The target is a peptidoglycan-binding protein: MAGTAVLLGGALATAPAALAAPAADTCRGVSTVGLYCGYDPGTKWAEQGSKGAHVKEIQALINETTVYRKASGKRLSVDGDFGPATKAAVTWFQWYYIGESASDGIVGPQTWKELRYGKR

The starting nanobody, numbered sequentially along its chain: QVQLQESGGGLVQSGGSLRLSCAASRNISKMVLSGWYRQAPGNQRELVASIRPFEPPEYVDSVKGRFTISRDIAENTVYLQMNSLNPEDTAVYYCKGAGFIGSTLYDYWGKGTQVTVSS

In silico complex, binder last:
């Protein structure tokens, strides 16, 4: 039963790409960051009008690490622009995962803590 | 088990108004979708209005401008204000809610309340 030459796995070429980095909408636990979607490891304040990689991170976290898509039937555009849709989704996240009194649509330290380390 | 209970149905003349209420038992304060459906005899149950937290309501075209859905999250209650009623609005009206248990989304339905609009 020795040595059947079935190991032509080199034809798949899947290992390098699949292991290099998560796709933009793939999120993982990272011990120094918490949940991380590959856009920004920080916790910069965000609110309607904010733009940047930290906003992409918020959008991706809501899409991929919460029940938002099932609950709303929508997916946020991961565009780094904190517009009305992102504010509505953040407000929903705060209401659902934190509590009604936290539901201001602004991503400060409490909301970042829940996004990064919240049980779900 | 989560239960929904409608109230506020009845008989009303054309042009009149009714307000339906849907009260939820405990543990559905986190419903992610609430709505009203109606079913006239011989027809399929159809969506009338729906609302998600922190989003504008949605309505079927035939009730826009006449019906208003609203939600009191603190009271676990969903309302349907029905104005300018006409006989085509006659139906059994059902409350629907959707919420998660764990990672699974479940639908909950009320038993229905009759609305009858006379000409």
């Amino acid at each position: 039963m020795a040595g059947t030459a079935v190991l032509l796995g080199g034809a798949l070429a899947t290992a390098p790409a699949a292991l290099a980095a998560p796709a933009a909408d793939t999120c993982r636990g990272v011990s120094t960051v918490g949940l991380y979607c590959g856009y920004d490891p920080g916790t910069k304040w965000a609110e309607q009008g904010s733009k940047g990689a930290h906003v992409k991170e918020i959008q991706a976290l809501i899409n991929e690490t919460t029940v938002y898509r099932k609950a709303s039937g929508k997916r946020l555009s991961v565009d780094g622009d904190f517009g009305p849709a992102t504010k509505a989704a953040v407000t929903w996240f705060q209401w659902y995962y934190i509590g009604e009194s936290a539901s201001d649509g602004i991503v400060g330290p409490q909301t970042w803590k829940e996004l990064r380390y919240g049980k779900r | 088990q989560v239960q929904l209970q409608e109230s506020g149905g009845g008989l009303v003349q054309s042009g009149g108004s009714l307000r339906l209420s849907c009260a939820a038992s405990r543990n559905i304060s986190k419903m992610v979708l609430s709505g009203w459906y109606r079913q006239a005899p011989g027809n399929q149950r159809e969506l009338v209005a729906s609302i998600r937290p922190f989003e504008p309501p949605e309505y079927v075209d035939s009730v826009k401008g006449r019906f208003t859905i609203s939600r009191d999250i603190a009271e676990n209650t969903v309302y349907l204000q029905m104005n300018s009623l006409n006989p085509e609005d006659t139906a059994v009206y059902y409350c629907k809610g959707a919420g998660f248990i764990g990672s699974t989304l479940y639908d909950y339905w009320g038993k229905g309340t009759q609305v009858t609009v006379s000409s």

Every structure and binding effect described here is a computational prediction, not a measurement.

The first variant, P53->L, comes out behind the starting design in the prediction. The binder's P53 sits in CDR2 and rests against the target's W95, whereas with leucine the model finds no convincing way to dock the nanobody. A proline ring is compact and stacks well on tryptophan, and the longer, branched leucine may not fit the same space. The starting design remains the reference.

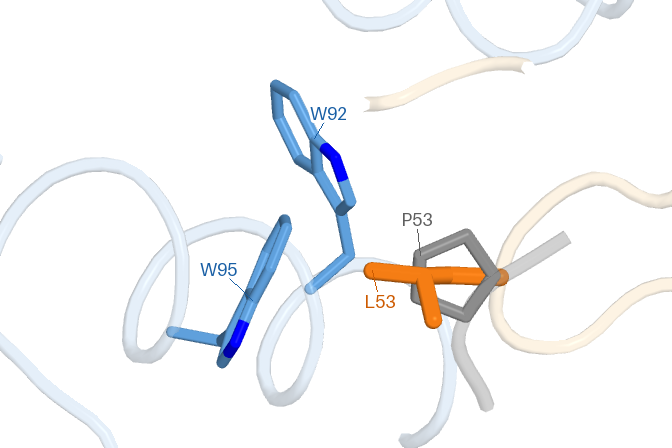
P53->L near target W92 and W95, with the old side chain in gray, the new one in orange and the target's residues in blue. These views use one predicted model apiece and draw its polar contacts as dashes; the text counts only contacts that most of the models share.

With F100->I in CDR3, the modelled interface improves. Phenylalanine lies against V67, K70 and A71 on a target helix, and isoleucine keeps the same partners, so the contacts alone do not explain the gain. A surface of small aliphatic side chains and a lysine's hydrocarbon stem plausibly suits a compact aliphatic residue better than a flat ring. This variant becomes the reference.

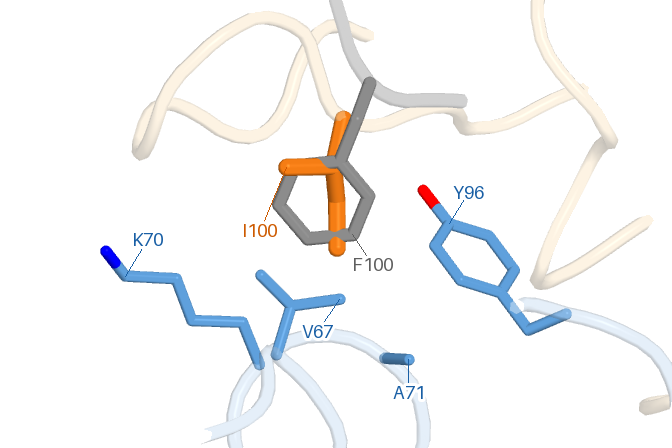
F100->I with target V67, K70, A71 and Y96.

M31->W, in CDR1, is predicted to be strongly deleterious. The methionine only grazes the target's W95, yet the tryptophan variant has no reliable binding pose. Losing so marginal a contact does not account for that, and the reference keeps its methionine.

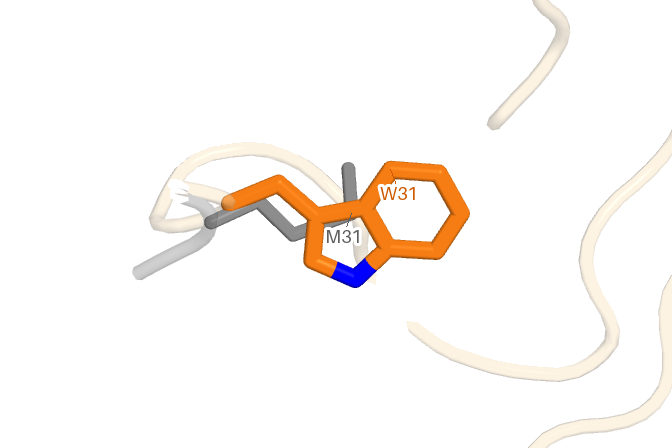
M31->W, with no target residue close enough to be drawn.

The CDR2 double mutant F54->P/E55->Y is expected to be a much stronger binder. Proline takes over the phenylalanine's place against T91, W92 and W95 of the target. At position 55, a salt bridge to the target's K74 gives way to a tyrosine that lies against A88 and hydrogen bonds to its backbone. Elsewhere, the binder's K30 gains a hydrogen bond to the backbone of target Y96, while the binder's K30 and I73 stop packing against W95 and its R52 stops packing against S72.

Proline may stiffen the loop while still offering a nonpolar face to the tryptophans, and tyrosine combines packing with a polar anchor, which could be worth more than an exposed salt bridge. Since the mutations arrive together, neither can be given the credit alone. Both join I100 in the new reference.

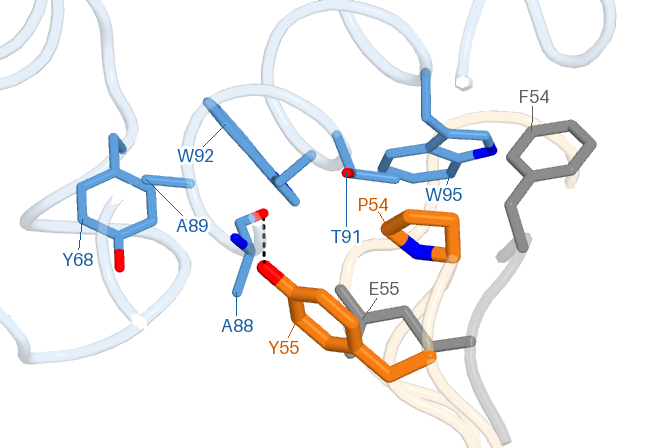
F54->P/E55->Y, with the old binder laid onto the new pose, near target A88, T91, W92 and W95.

M31->V falls far behind in the prediction. Once more, a methionine that just brushes the target's W95 is replaced, and no trustworthy complex emerges. Valine is shorter and branches close to the backbone, which might alter the shape of CDR1, but the contacts offer no explanation. M31 stays.

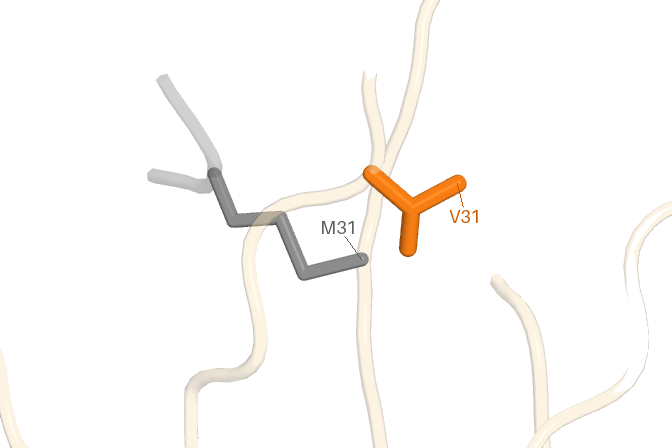
M31->V laid onto the earlier design's pose, with no target residue near enough to be drawn.

With P54->L, the modelled interface deteriorates sharply. The nanobody docks differently, and the leucine ends up against the target's Y97, K119 and R120, away from the T91, W92 and W95 patch that holds the proline. Being hydrophobic is apparently not enough here. The ring's shape, or its restraint on the backbone, probably matters in this version of the loop, so the proline is kept.

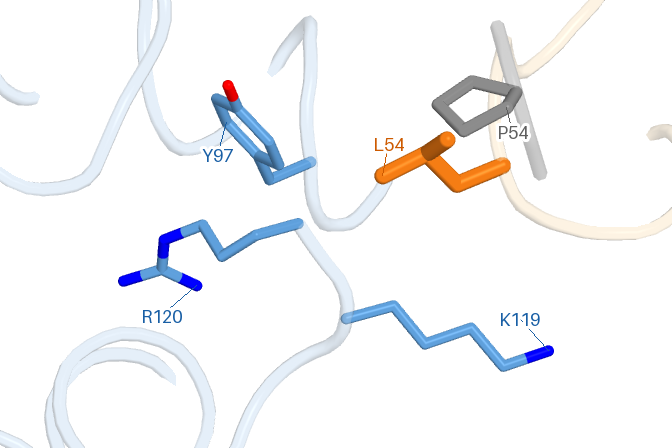
P54->L, with the old binder laid onto the new pose, near target Y97, K119 and R120.

The binder's S103->G, in CDR3, is expected to give a much weaker binder. Serine makes only glancing contact with the target's K70, but with glycine the docking becomes uncertain. One possible reason is that the added backbone freedom loosens the loop that presents I100 to the target. The reference is unchanged.

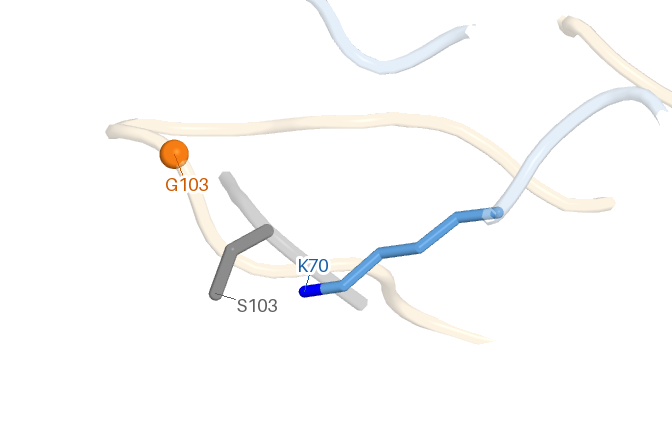
The binder's S103->G beside target K70.

Y55->A is predicted to be highly deleterious. Alanine has neither the ring that covers the target's A88 nor a hydroxyl to reach its backbone, and the model cannot settle on a pose. This suggests that the tyrosine is an important anchor in the reference, although it does not separate the value of the packing from that of the hydrogen bond.

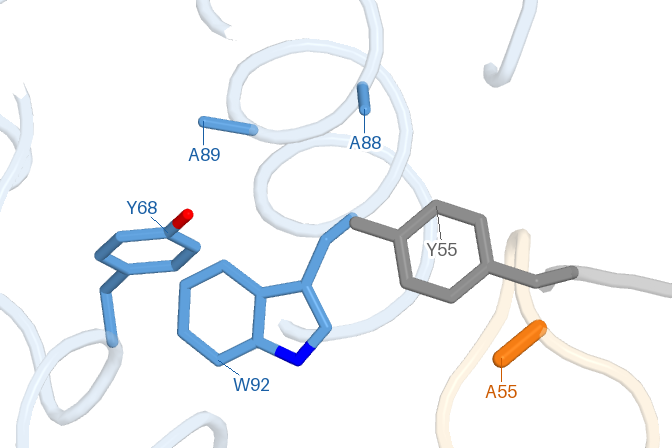
Y55->A with target Y68, A88, A89 and W92.

R52->L/P54->V also comes out far behind in the prediction. In the reference, R52 hydrogen bonds to the backbone of the target's A71, and P54 nestles against T91, W92 and W95. The variant has no dependable pose. Leucine's side chain cannot donate a hydrogen bond, and valine lacks proline's backbone restraint, so either change could be responsible. Neither is retained.

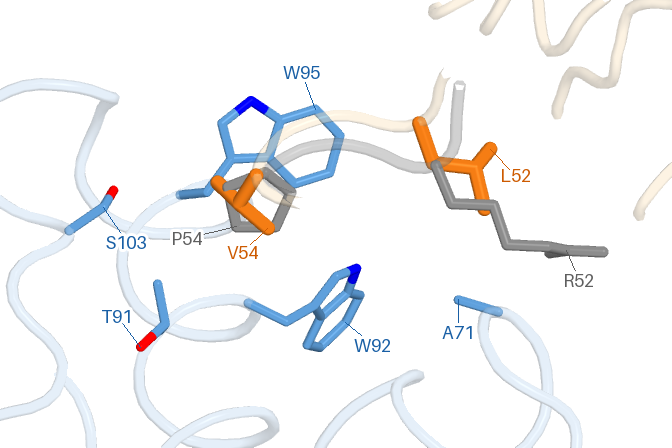
R52->L/P54->V laid onto the earlier design's pose, near target A71, T91, W92 and W95.

Y55->W is expected to weaken binding considerably. Tryptophan still lies against the target's A88 and also reaches S72 and W92, but the hydrogen bond to the A88 backbone is gone, and the binder's K30 no longer packs against Y96. Touching more of the target does not make up for this. Together with the alanine result, it suggests that the site suits tyrosine's particular size and hydroxyl placement, so Y55 remains.

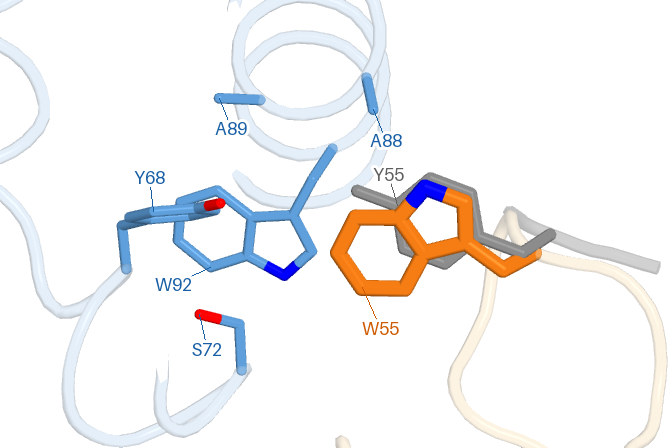
Y55->W with target Y68, S72, A88, A89 and W92.

For P54->M/Y55->R, the modelled interface deteriorates badly. The nanobody adopts another pose, with methionine against the target's Y96, Y97 and R120 and arginine in a salt bridge with E114. The contacts these positions made with A88, T91, W92 and W95 are lost. The new ion pair belongs to a less favorable arrangement overall, and the blame cannot be divided between the mutations. The reference stands.

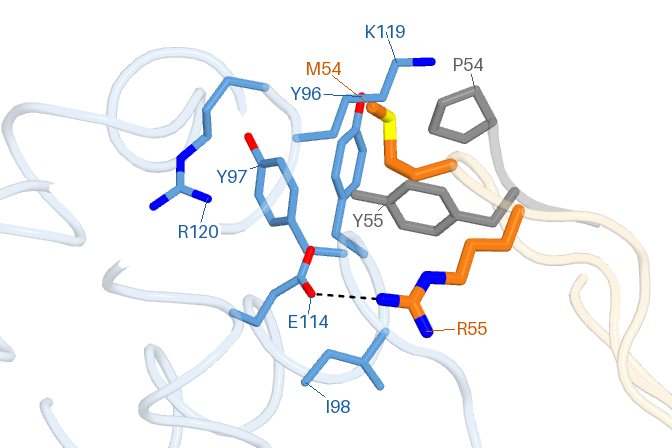
P54->M/Y55->R, with the old binder laid onto the new pose, near target Y96, Y97, E114 and R120.

P53->L, now in the presence of P54, Y55 and I100, is predicted to be strongly deleterious. As in the starting design, replacing the proline that rests on the target's W95 leaves no credible pose. Leucine therefore fares poorly with either version of the neighboring residues, which is consistent with limited room at this position.

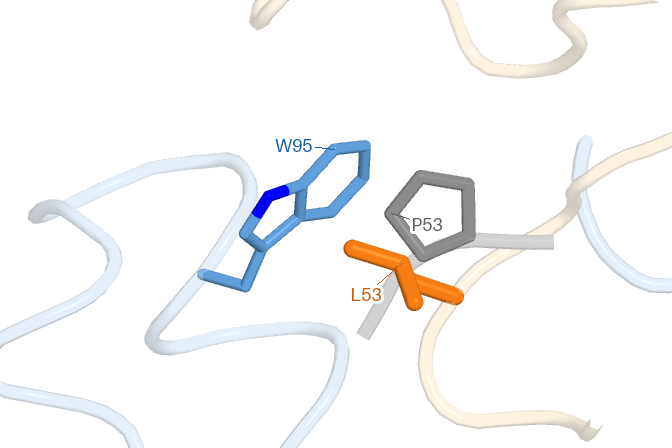
P53->L beside target W95.

M31->E is expected to be a far weaker binder. The methionine's light touch on the target's W95 is exchanged for a negatively charged side chain, and the model yields no well-defined complex. A carboxylate may be unwelcome in this part of CDR1, but uncharged replacements have also fared badly, so charge cannot be the whole story. The mutation is discarded.

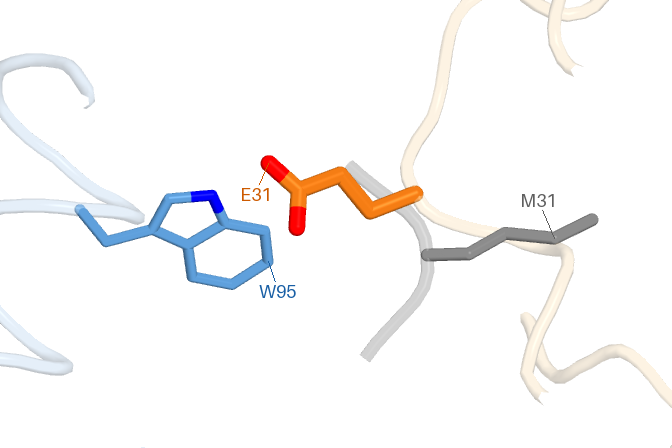
M31->E laid onto the earlier design's pose, near target W95.

P53->G is predicted to be about neutral. Glycine makes only faint contact with the target's W92 and W95, in place of proline's packing on W95. Meanwhile, the binder's K30 moves its hydrogen bond from the backbone of Y96 to that of W95 and packs against W95, perhaps compensating. Since glycine is tolerated and leucine is not, staying small seems to matter more here than having the proline ring. With no clear gain, the reference keeps P53.

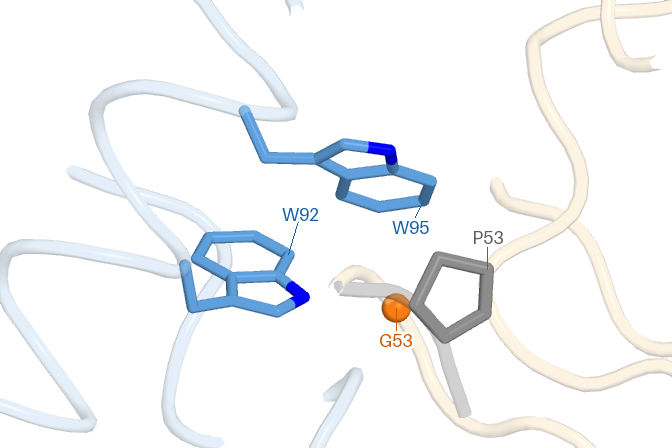
P53->G with target W92 and W95.

M31->W, this time alongside P54 and Y55, comes out ahead in the prediction. Like the methionine, the tryptophan only skims the target's W95, so no new contact explains the gain. The same mutation was predicted to be strongly deleterious when the binder carried F54 and E55, which suggests that its effect depends on CDR2. The large ring might help support the loops in their present arrangement, though that is conjecture. W31 is carried into the new reference.

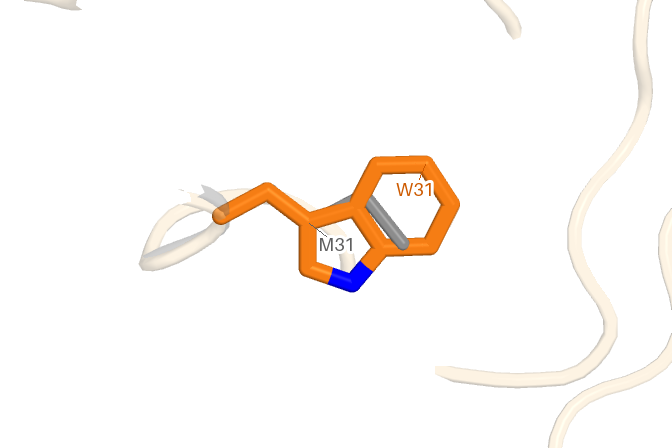
M31->W, with no target residue within drawing range.

With P54->A, the modelled interface deteriorates severely. The proline's packing against the target's T91, W92 and W95 gives way to a complex that the model cannot place with confidence. Alanine is small, so excess bulk is an unlikely cause. More probably, a lone methyl group replaces neither the ring's contact surface nor its hold on the backbone. P54 is retained.

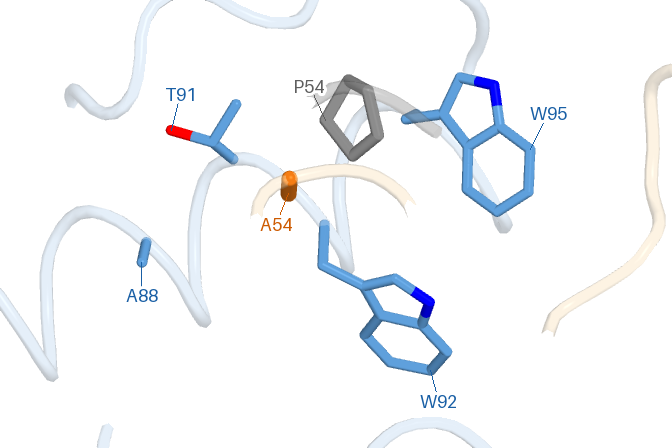
P54->A with target A88, T91, W92 and W95.

R52->F/G102->Y is expected to be a much weaker binder. In CDR2, phenylalanine lies against the target's A71, S72 and W92 but gives up arginine's hydrogen bond to the A71 backbone. In CDR3, glycine had a slight contact with the target's V67, while tyrosine finds no consistent partner, and the whole pose shifts. The missing hydrogen bond or the added bulk at either position could be the cause. Neither mutation is kept.

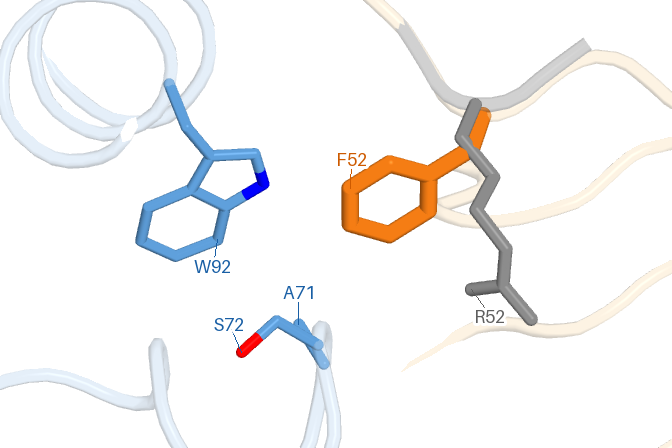
The R52->F mutation with target A71, S72 and W92.

P54->S is predicted to be strongly deleterious. A small polar side chain replaces the ring that sits against the target's T91, W92 and W95, and no reliable pose is found. Serine offers little nonpolar surface to the tryptophans and, like alanine and leucine, leaves the backbone freer than proline does. The reference is unchanged.

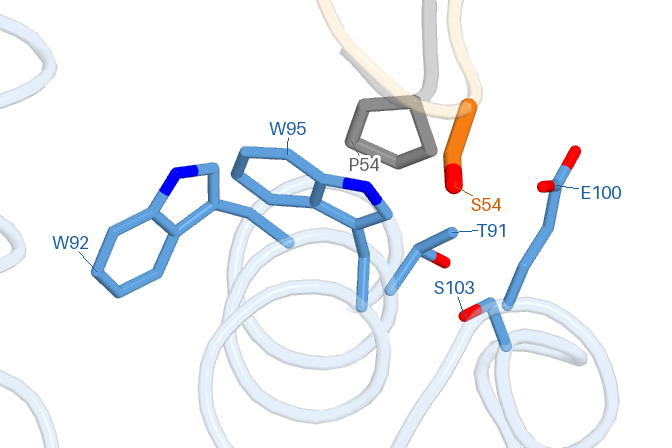
P54->S laid onto the earlier design's pose, near target T91, W92 and W95.

The best design overall combines M31->W/F54->P/E55->Y/F100->I. It is expected to be a much stronger binder than the starting nanobody, and its interface is modelled with confidence.

Its sequence is: QVQLQESGGGLVQSGGSLRLSCAASRNISKWVLSGWYRQAPGNQRELVASIRPPYPPEYVDSVKGRFTISRDIAENTVYLQMNSLNPEDTAVYYCKGAGIIGSTLYDYWGKGTQVTVSS

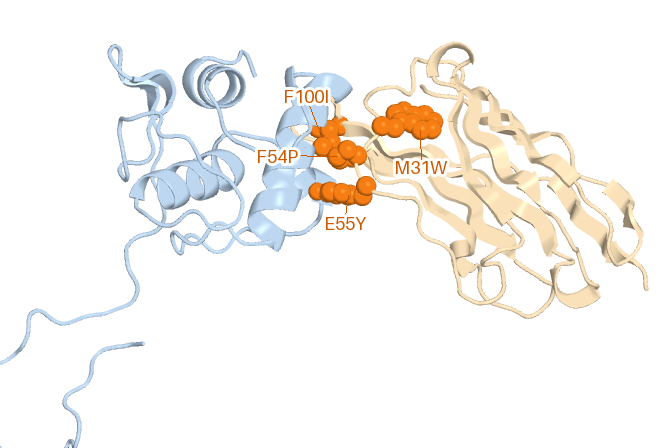
The whole final complex, with the target in pale blue, the binder in pale orange and the side chains that differ from the start as orange spheres.

For this target, the predictions favor compact nonpolar side chains against its helices, combined with hydrogen bonds to its backbone. In CDR2, that means proline at 54 against the target's T91, W92 and W95, tyrosine at 55 packing and hydrogen bonding at A88, and a small residue at 53 beside W95. R52 supplies a hydrogen bond to the A71 backbone, although its importance is uncertain because it was only replaced in double mutants.

In CDR3, isoleucine is preferred to phenylalanine at 100, against the target's V67, K70 and A71, and the binder's S103 hydrogen bonds to K70 through its own backbone in the final model. In CDR1, K30 lies against the target's Y96 and bonds to its backbone, while V32 covers A71 and Y96. Tryptophan at 31 is favored only in the design that already carries P54 and Y55.

The predictions argue against leucine at 53, leucine, alanine or serine in place of P54, alanine or tryptophan at 55, glycine at 103, and valine or glutamate at 31. They also caution against treating lightly touching positions as free to change, or assuming that a larger side chain with more contacts makes a better interface.